Biochemist: This site on a Planctomycetota PsbP C-terminal domain-containing protein mixes greasy, aromatic side chains with many carboxylates. How does a binder cover the former without leaving the latter short of polar partners?

The target: MEFNRNGIHFEYPDNWAIEEDTSPDGAYGITVSAPDGAFWSLSRQPPGADSQHLIDATGDQLRGEYPDLEVYPRSDDVFGTSLSGADFNFSYLDLTNTAEVRCLNTPTACYIVFCQAEDRDWSRLHHVFKAMVTSFIRETIGNNPSSDE

The starting minibinder, 81 residues long: MTKEELKRMLIRAITEFLVFLALTPDGPEIFKELRELAAEAGEDDDDDVKYYVALYIFFQKFRRYKKKGGDPKEFLEILRR

In silico complex, binder last:
């Protein structure tokens, strides 16, 4: 499946549900949900946001409900685009879980990508989440390569 | 739906809510108040299910409220009525 709206373009699995969150104040988000309880989300923020602050805020919020949260700073490179972020591990309702946050600043927006799955699903779904991020970077960021310079 | 499937869906909903609020002005303070409200709902029955259901309901109400352009700070006052 392809999502291609509001200047955001990425690919996602056919049997996953997709939902947009818009509001009059300009906040924009997209959530893609697996049938069995995992999700991937993308948020668009105004340009110039402090990505490390957003990463830290995400971790702090998760720790408030998941006090055993483990946080692992991460940095990725996708098609020469640098993404900063963190990986998370936590236990809740007797299940162990993995989540990831990644942030990307462009001249026009700050993007935050977040995904989560229960650990037994993570080994399978990790590749799907990586493919979704890769398609987002390729189709949304890479479609205008001269502007990245 | 199995018990484990329900747990995974609750974890997703709560995690999605936490992340949504992390990116919302005053969101962490709003969640803290909502958690306290949800905990009160569960105290009388000694039953954790009411807590998780309350958080899920608050998230659905908060998403609809934000889609209508509502001020996050005012949500708590509206919810308490």
């Amino acid at each position: 499946m392809e999502f291609n709206r509001n200047g955001i373009h990425f690919e996602y699995p056919d049997n996953w549900a997709i939902e947009e969150d818009t509001s009059p104040d300009g906040a924009y988000g997209i959530t893609v949900s697996a049938p069995d309880g995992a999700f991937w989300s993308l948020s668009r923020q105004p340009p110039g946001a402090d990505s490390q602050h957003l990463i830290d805020a995400t971790g702090d919020q998760l720790r408030g409900e998941y006090p055993d949260l483990e946080v692992y700073p991460r940095s990725d490179d996708v098609f020469g685009t640098s993404l900063s972020g963190a990986d998370f591990n936590f236990s809740y309702l007797d299940l162990t879980n993995t989540a990831e946050v990644r942030c990307l600043n462009t001249p026009t927006a700050c993007y935050i990508v977040f995904c989560q799955a229960e650990d037994r699903d993570w080994s399978r779904l990790h590749h799907v989440f990586k493919a979704m991020v890769t398609s987002f970077i390729r189709e949304t960021i890479g479609n205008n390569p001269s502007s990245d310079e | 739906m199995t018990k484990e499937e329900l747990k995974r869906m609750l974890i997703r909903a709560i995690t999605e809510f936490l992340v949504f609020l992390a990116l919302t002005p005053d969101g962490p303070e709003i969640f803290k108040e909502l958690r306290e409200l949800a905990a009160e709902a569960g105290e009388d029955d000694d039953d954790d299910v009411k807590y998780y259901v309350a958080l899920y309901i608050f998230f659905q109400k908060f998403r609809r409220y934000k889609k209508k352009g509502g001020d996050p700070k005012e949500f708590l006052e509206i919810l308490r009525r």

Structural biologist: Mostly with its first helix, while two more helices reach the edges. Every structure and effect on binding here is computed, not measured. Each candidate is compared with the parent, the best design so far.

Biochemist: Take K7->A/K67->R. The binder's K7 lies against target L93 and L95, hydrogen-bonding to the L93 backbone, and its K67 touches target D21.

Structural biologist: The pair is predicted to be neutral, so the parent stays. A7 keeps only the packing on L93, while R67 forms salt bridges with target E19 and D21. Loss and gain may cancel.

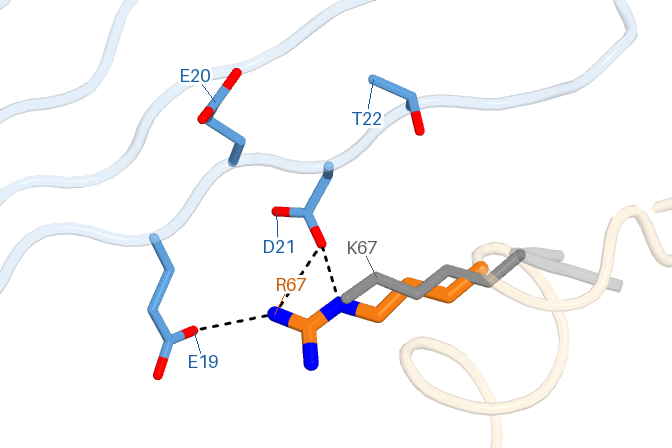
K67->R near target E19 and D21, with the old side chain gray, the new one orange and target residues blue. Only one of the repeated predictions is pictured each time, with dashes for its possible hydrogen bonds; the text goes by what most predictions agree on, which may be fewer bonds.

Biochemist: And R12->K/R35->F? In helix 1, R12 hydrogen-bonds to the target's A34 backbone and covers G37 and F39. In helix 2, R35 bonds to the target's G64 backbone and pairs with E65.

Structural biologist: The modelled interaction gets weaker. K12 retains the packing and bonds to target S33 instead. F35 rests on E65 but cannot balance its charge, a plausible cost.

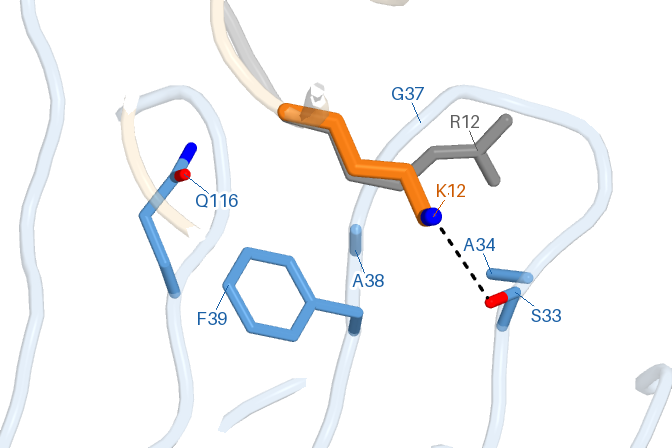
R12->K beside target S33, G37 and F39.

Biochemist: What about R12->M/R35->D, replacing the same arginines at target F39 and E65?

Structural biologist: This underperforms in silico. M12 covers target G37, A38 and F39, but D35 makes no lasting contact, and binder Y51 loses its hydrogen bond to E65. An acid probably suits that acidic neighbor poorly.

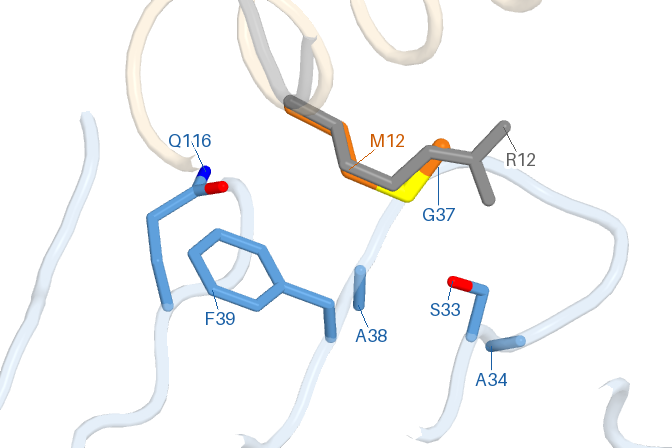
R12->M beside target G37, A38 and F39.

Biochemist: In L10->V/R35->F, the leucine touches target L93, and the arginine is again E65's partner.

Structural biologist: The predicted effect is strongly negative. V10 still reaches L93, while F35 only grazes E65. The missing salt bridge is a recurring suspect, and valine's poorer helix propensity may add to it.

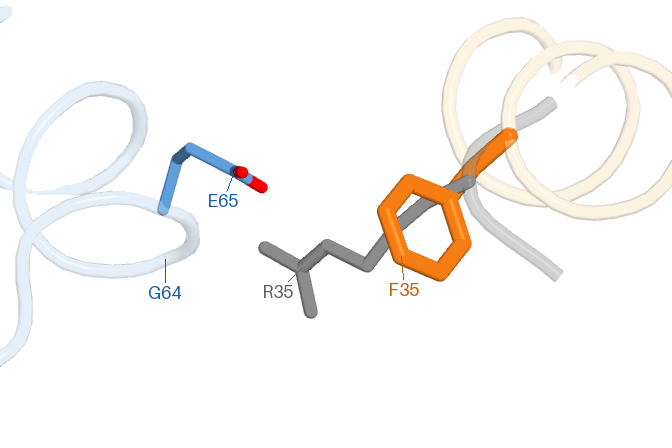
R35->F near target G64 and E65.

Biochemist: How does F20->W/Y51->L fare? F20 leans on target D21, and Y51, in helix 3, hydrogen-bonds to target E65.

Structural biologist: It is predicted to destabilize the complex. Neither replacement holds a contact, and binder R63 loses its salt bridge to D21. Leucine has no hydroxyl to offer E65, which may explain part of the decline.

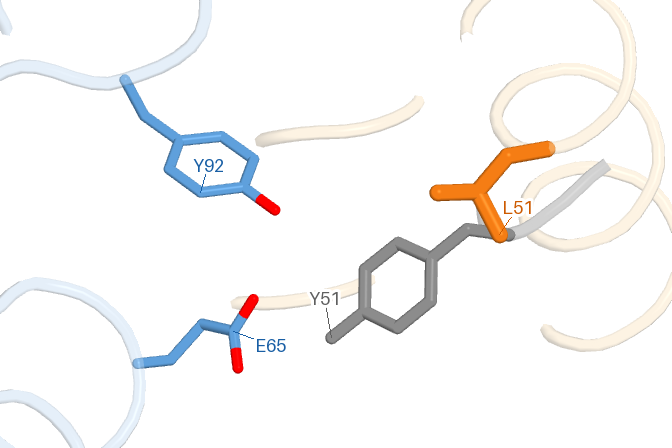
Y51->L near target E65 and Y92.

Biochemist: Consider E4->K/K7->I. E4 pairs with target R120, and K7 lies along the loop carrying target L93 and L95.

Structural biologist: The predicted effect is negative. K4 rests on L95, and I7 on L93 without the hydrogen bond. Since alanine at 7 seems tolerated, I suspect the charge reversal near R120, though neither mutation is isolated.

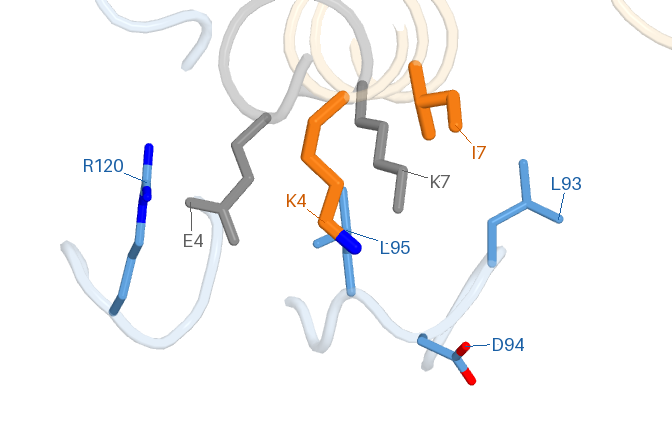
E4->K and K7->I near target L93, L95 and R120.

Biochemist: Then I14->M/L21->P, both in helix 1? I14 sits against target Y92, and L21 brushes target Q61.

Structural biologist: The modelled interaction gets much weaker. M14 reaches target Y66 as well as Y92, but P21 has no stable contact, and binder R8 loses its hold on target D36 and E118. Proline lacks an amide hydrogen and probably distorts the helix.

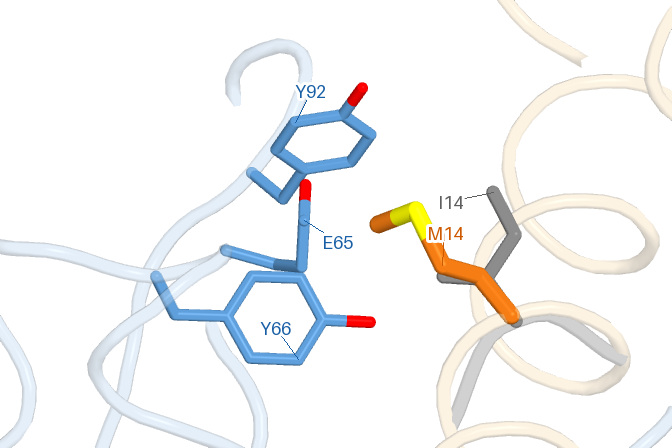
I14->M among target E65, Y66 and Y92.

Biochemist: What of P28->V/K67->P? P28, in helix 2, skims target Q61, while K67, in helix 3, touches target D21.

Structural biologist: That is predicted to be deleterious. Both positions end up without steady contacts, and binder Y51 again loses its bond to target E65. The new proline may disturb helix 3.

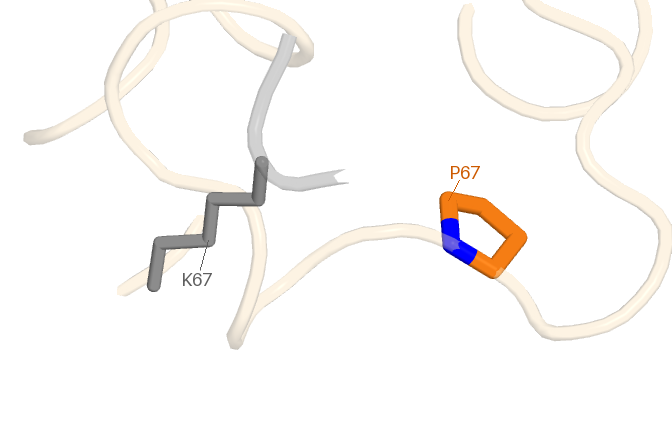
K67->P, with the old binder laid onto the new pose and no target residue close enough to draw.

Biochemist: In V49->L/D71->T, neither the helix 3 valine nor the loop aspartate has a steady target contact.

Structural biologist: This candidate outperforms in silico and becomes the parent. L49 just reaches target L93, T71 makes no lasting contact, and binder K7 actually loses its bond to the L93 backbone. The contacts don't explain the gain, though leucine does generally suit helices better than valine.

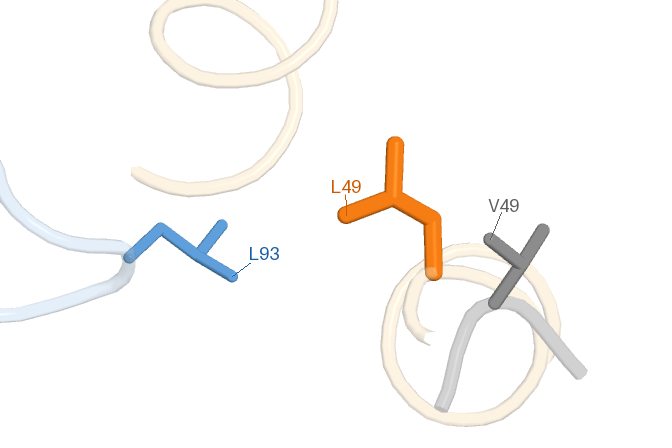
V49->L near target L93.

Biochemist: From that parent, what does I14->M/L21->I do? I14 still meets target Y92, with L21 at the fringe of Q61.

Structural biologist: It is predicted to destabilize the complex. M14 spreads over target E65, Y66 and Y92, and I21 packs against Q61. However, binder R35 and Y51 lose their hydrogen bonds to target G64 and E65, respectively. Methionine may crowd that polar edge.

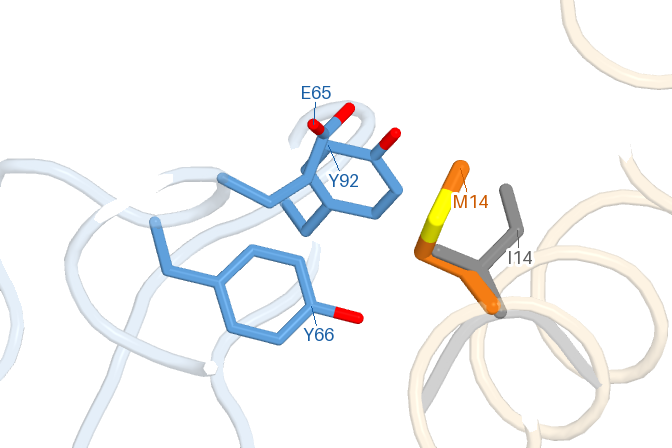
I14->M beside target E65, Y66 and Y92.

Biochemist: And R12->Q/F20->I? In this parent, R12 covers target G37, A38 and F39, and F20 has no persistent contact.

Structural biologist: The predicted effect is positive, and both mutations pass into the new parent. Q12 stays on G37 and F39, while I20 remains uninvolved. Binder K7 regains its bond to the L93 backbone, and the backbone of binder L18 bonds to target Q61. Helix 1 may sit better, but neither mutation alone can take the credit.

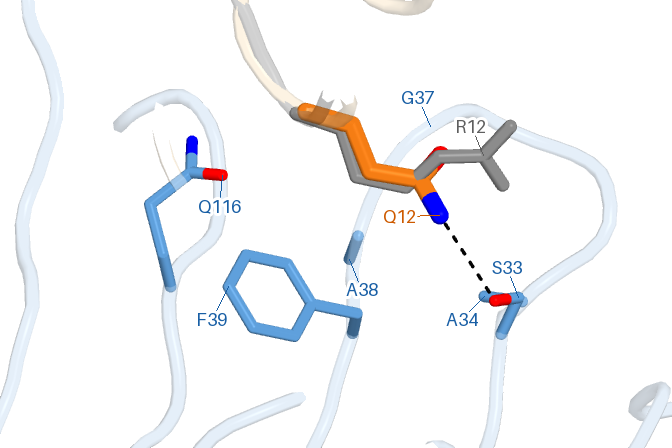
R12->Q beside target G37, A38 and F39.

Biochemist: Take F31->M/Y52->F. F31, in helix 2, now only grazes target Q61 and E65. Y52, in helix 3, lies against target Y92 and L93.

Structural biologist: This underperforms badly in silico. Both replacements keep their predecessors' contacts, although binder L18 loses the bond to Q61 and binder Y51 no longer packs against E65. Altered packing within the binder is possible, but the contacts hardly account for so large a drop.

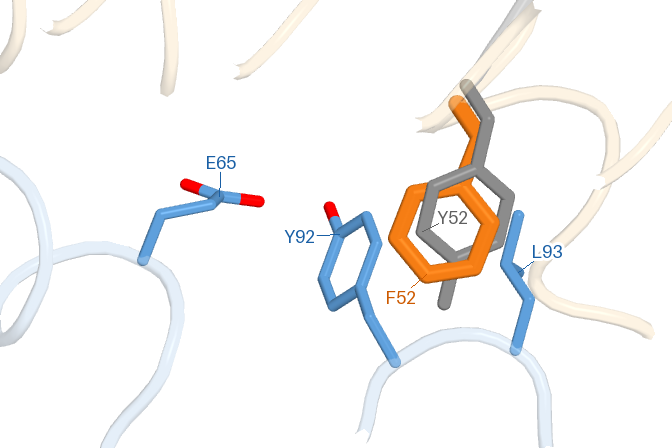
Y52->F near target Y92 and L93.

Biochemist: What about Y51->R/Y52->F? Y51 both bonds to and packs against target E65, and Y52 touches target Y92 and L93.

Structural biologist: The modelled interaction weakens. R51 forms a salt bridge with E65, and F52 keeps the same neighbors. With leucine also faring poorly at 51, tyrosine's combination of ring and hydroxyl may be what fits there.

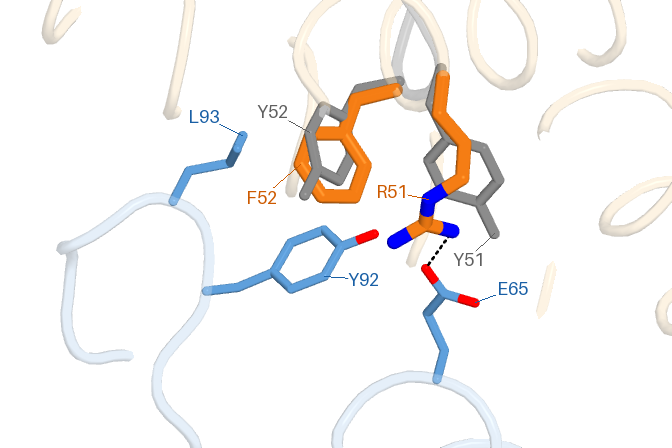
Y51->R and Y52->F near target E65, Y92 and L93.

Biochemist: And Y52->F/K66->R? Y52 has those same contacts, while K66, in helix 3, touches target S23 and pairs with D21.

Structural biologist: The predicted effect is negligible, and the parent stands. Both replacements reproduce the old contacts. Phenylalanine at 52 thus looks tolerable, which points toward F31->M and Y51->R in the earlier losses.

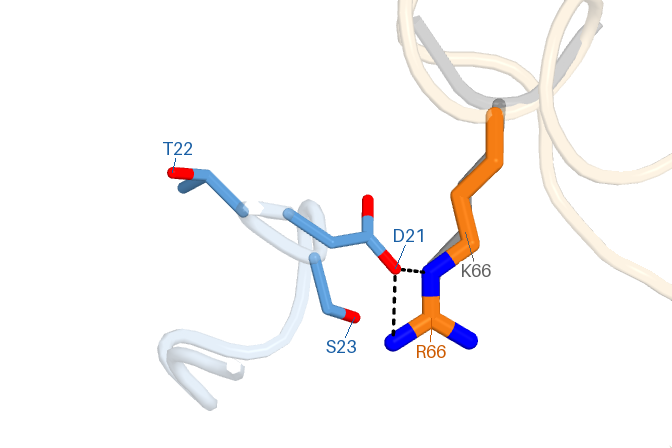
K66->R beside target D21 and S23.

Biochemist: How about I14->L/L21->G, where isoleucine meets target Y92 and leucine lightly touches target Q61?

Structural biologist: It is predicted to be strongly deleterious. L14 extends to target E65 and Y66, as methionine does, and G21 still skims Q61. Glycine probably loosens helix 1. Positions 14 and 21 change together each time, so their effects can't be separated.

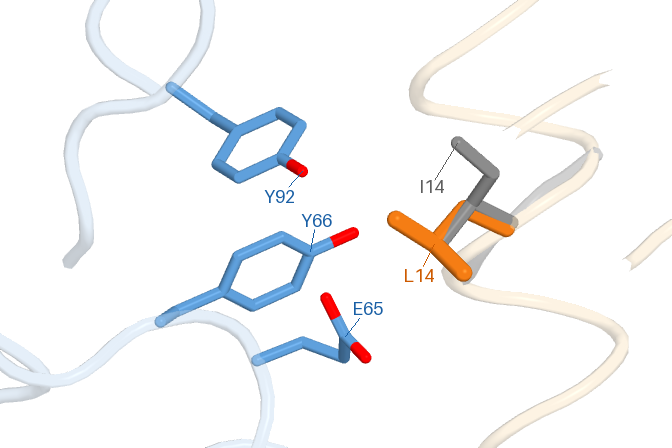
I14->L among target E65, Y66 and Y92.

Biochemist: In E16->I/R63->K, the helix 1 glutamate rests on target T31 and F39, and the helix 3 arginine pairs with target E19.

Structural biologist: The modelled interaction is essentially unchanged, so neither mutation is kept. I16 covers the same residues, and K63 preserves the salt bridge. Binder Q12 gains hydrogen bonds to the target backbone while binder I11 loses target F90 and N97, perhaps an even trade.

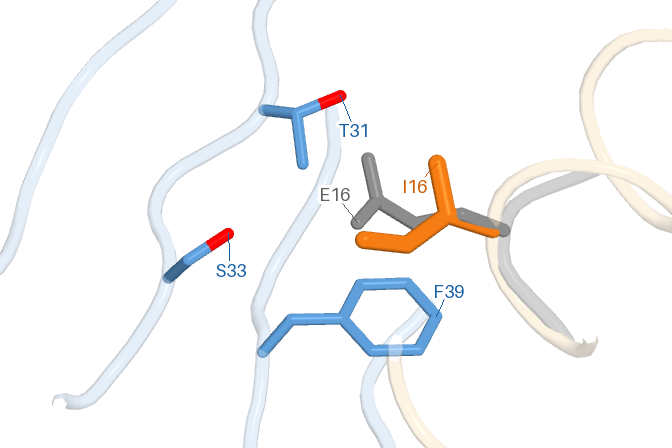
E16->I beside target T31 and F39.

Biochemist: Which design comes out best overall?

Structural biologist: The one carrying R12->Q/F20->I/V49->L/D71->T. It far outperforms the starting design in silico, and its interface is confidently predicted.

Its sequence: MTKEELKRMLIQAITEFLVILALTPDGPEIFKELRELAAEAGEDDDDDLKYYVALYIFFQKFRRYKKKGGTPKEFLEILRR

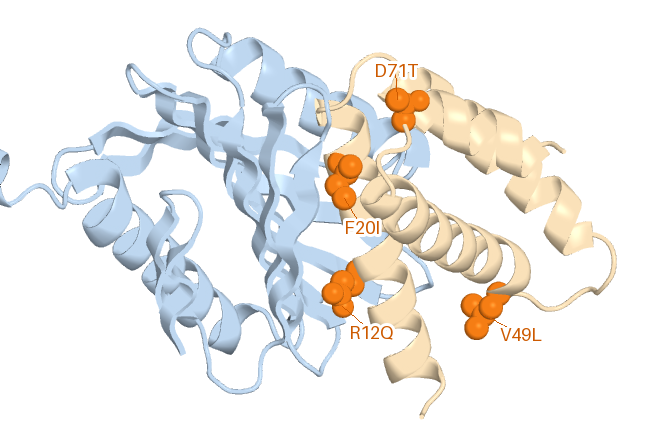
The whole final complex, with the target pale blue, the binder pale orange and side chains that differ from the start as orange spheres.

Biochemist: So what does this target want from a binder?

Structural biologist: The predictions favor an unbroken first helix with a largely nonpolar face. Binder I11 and I14 meet the target's Y92 region, L18 lies on L62 and Y66, and V19 and L23 cover F114 and I112. Binder T15 packs on target F39 while bonding to Y66. Of these, only position 14 is varied, so the others rest on modelled contacts alone.

Around that core, they favor matched polar partners: binder R35 and Y51 for target E65, an acid at 4 for target R120, and lysine or arginine at 63, 66 and 67 for target E19 and D21. Either aromatic tried at 52 seems to serve against target Y92 and L93. The favored pairs, Q12 with I20 and L49 with T71, add little direct contact. The predictions argue against proline or glycine within helices, stripping E65 of its partners, and changing I14 with L21 or F31 with Y52, even when contacts are preserved or extended.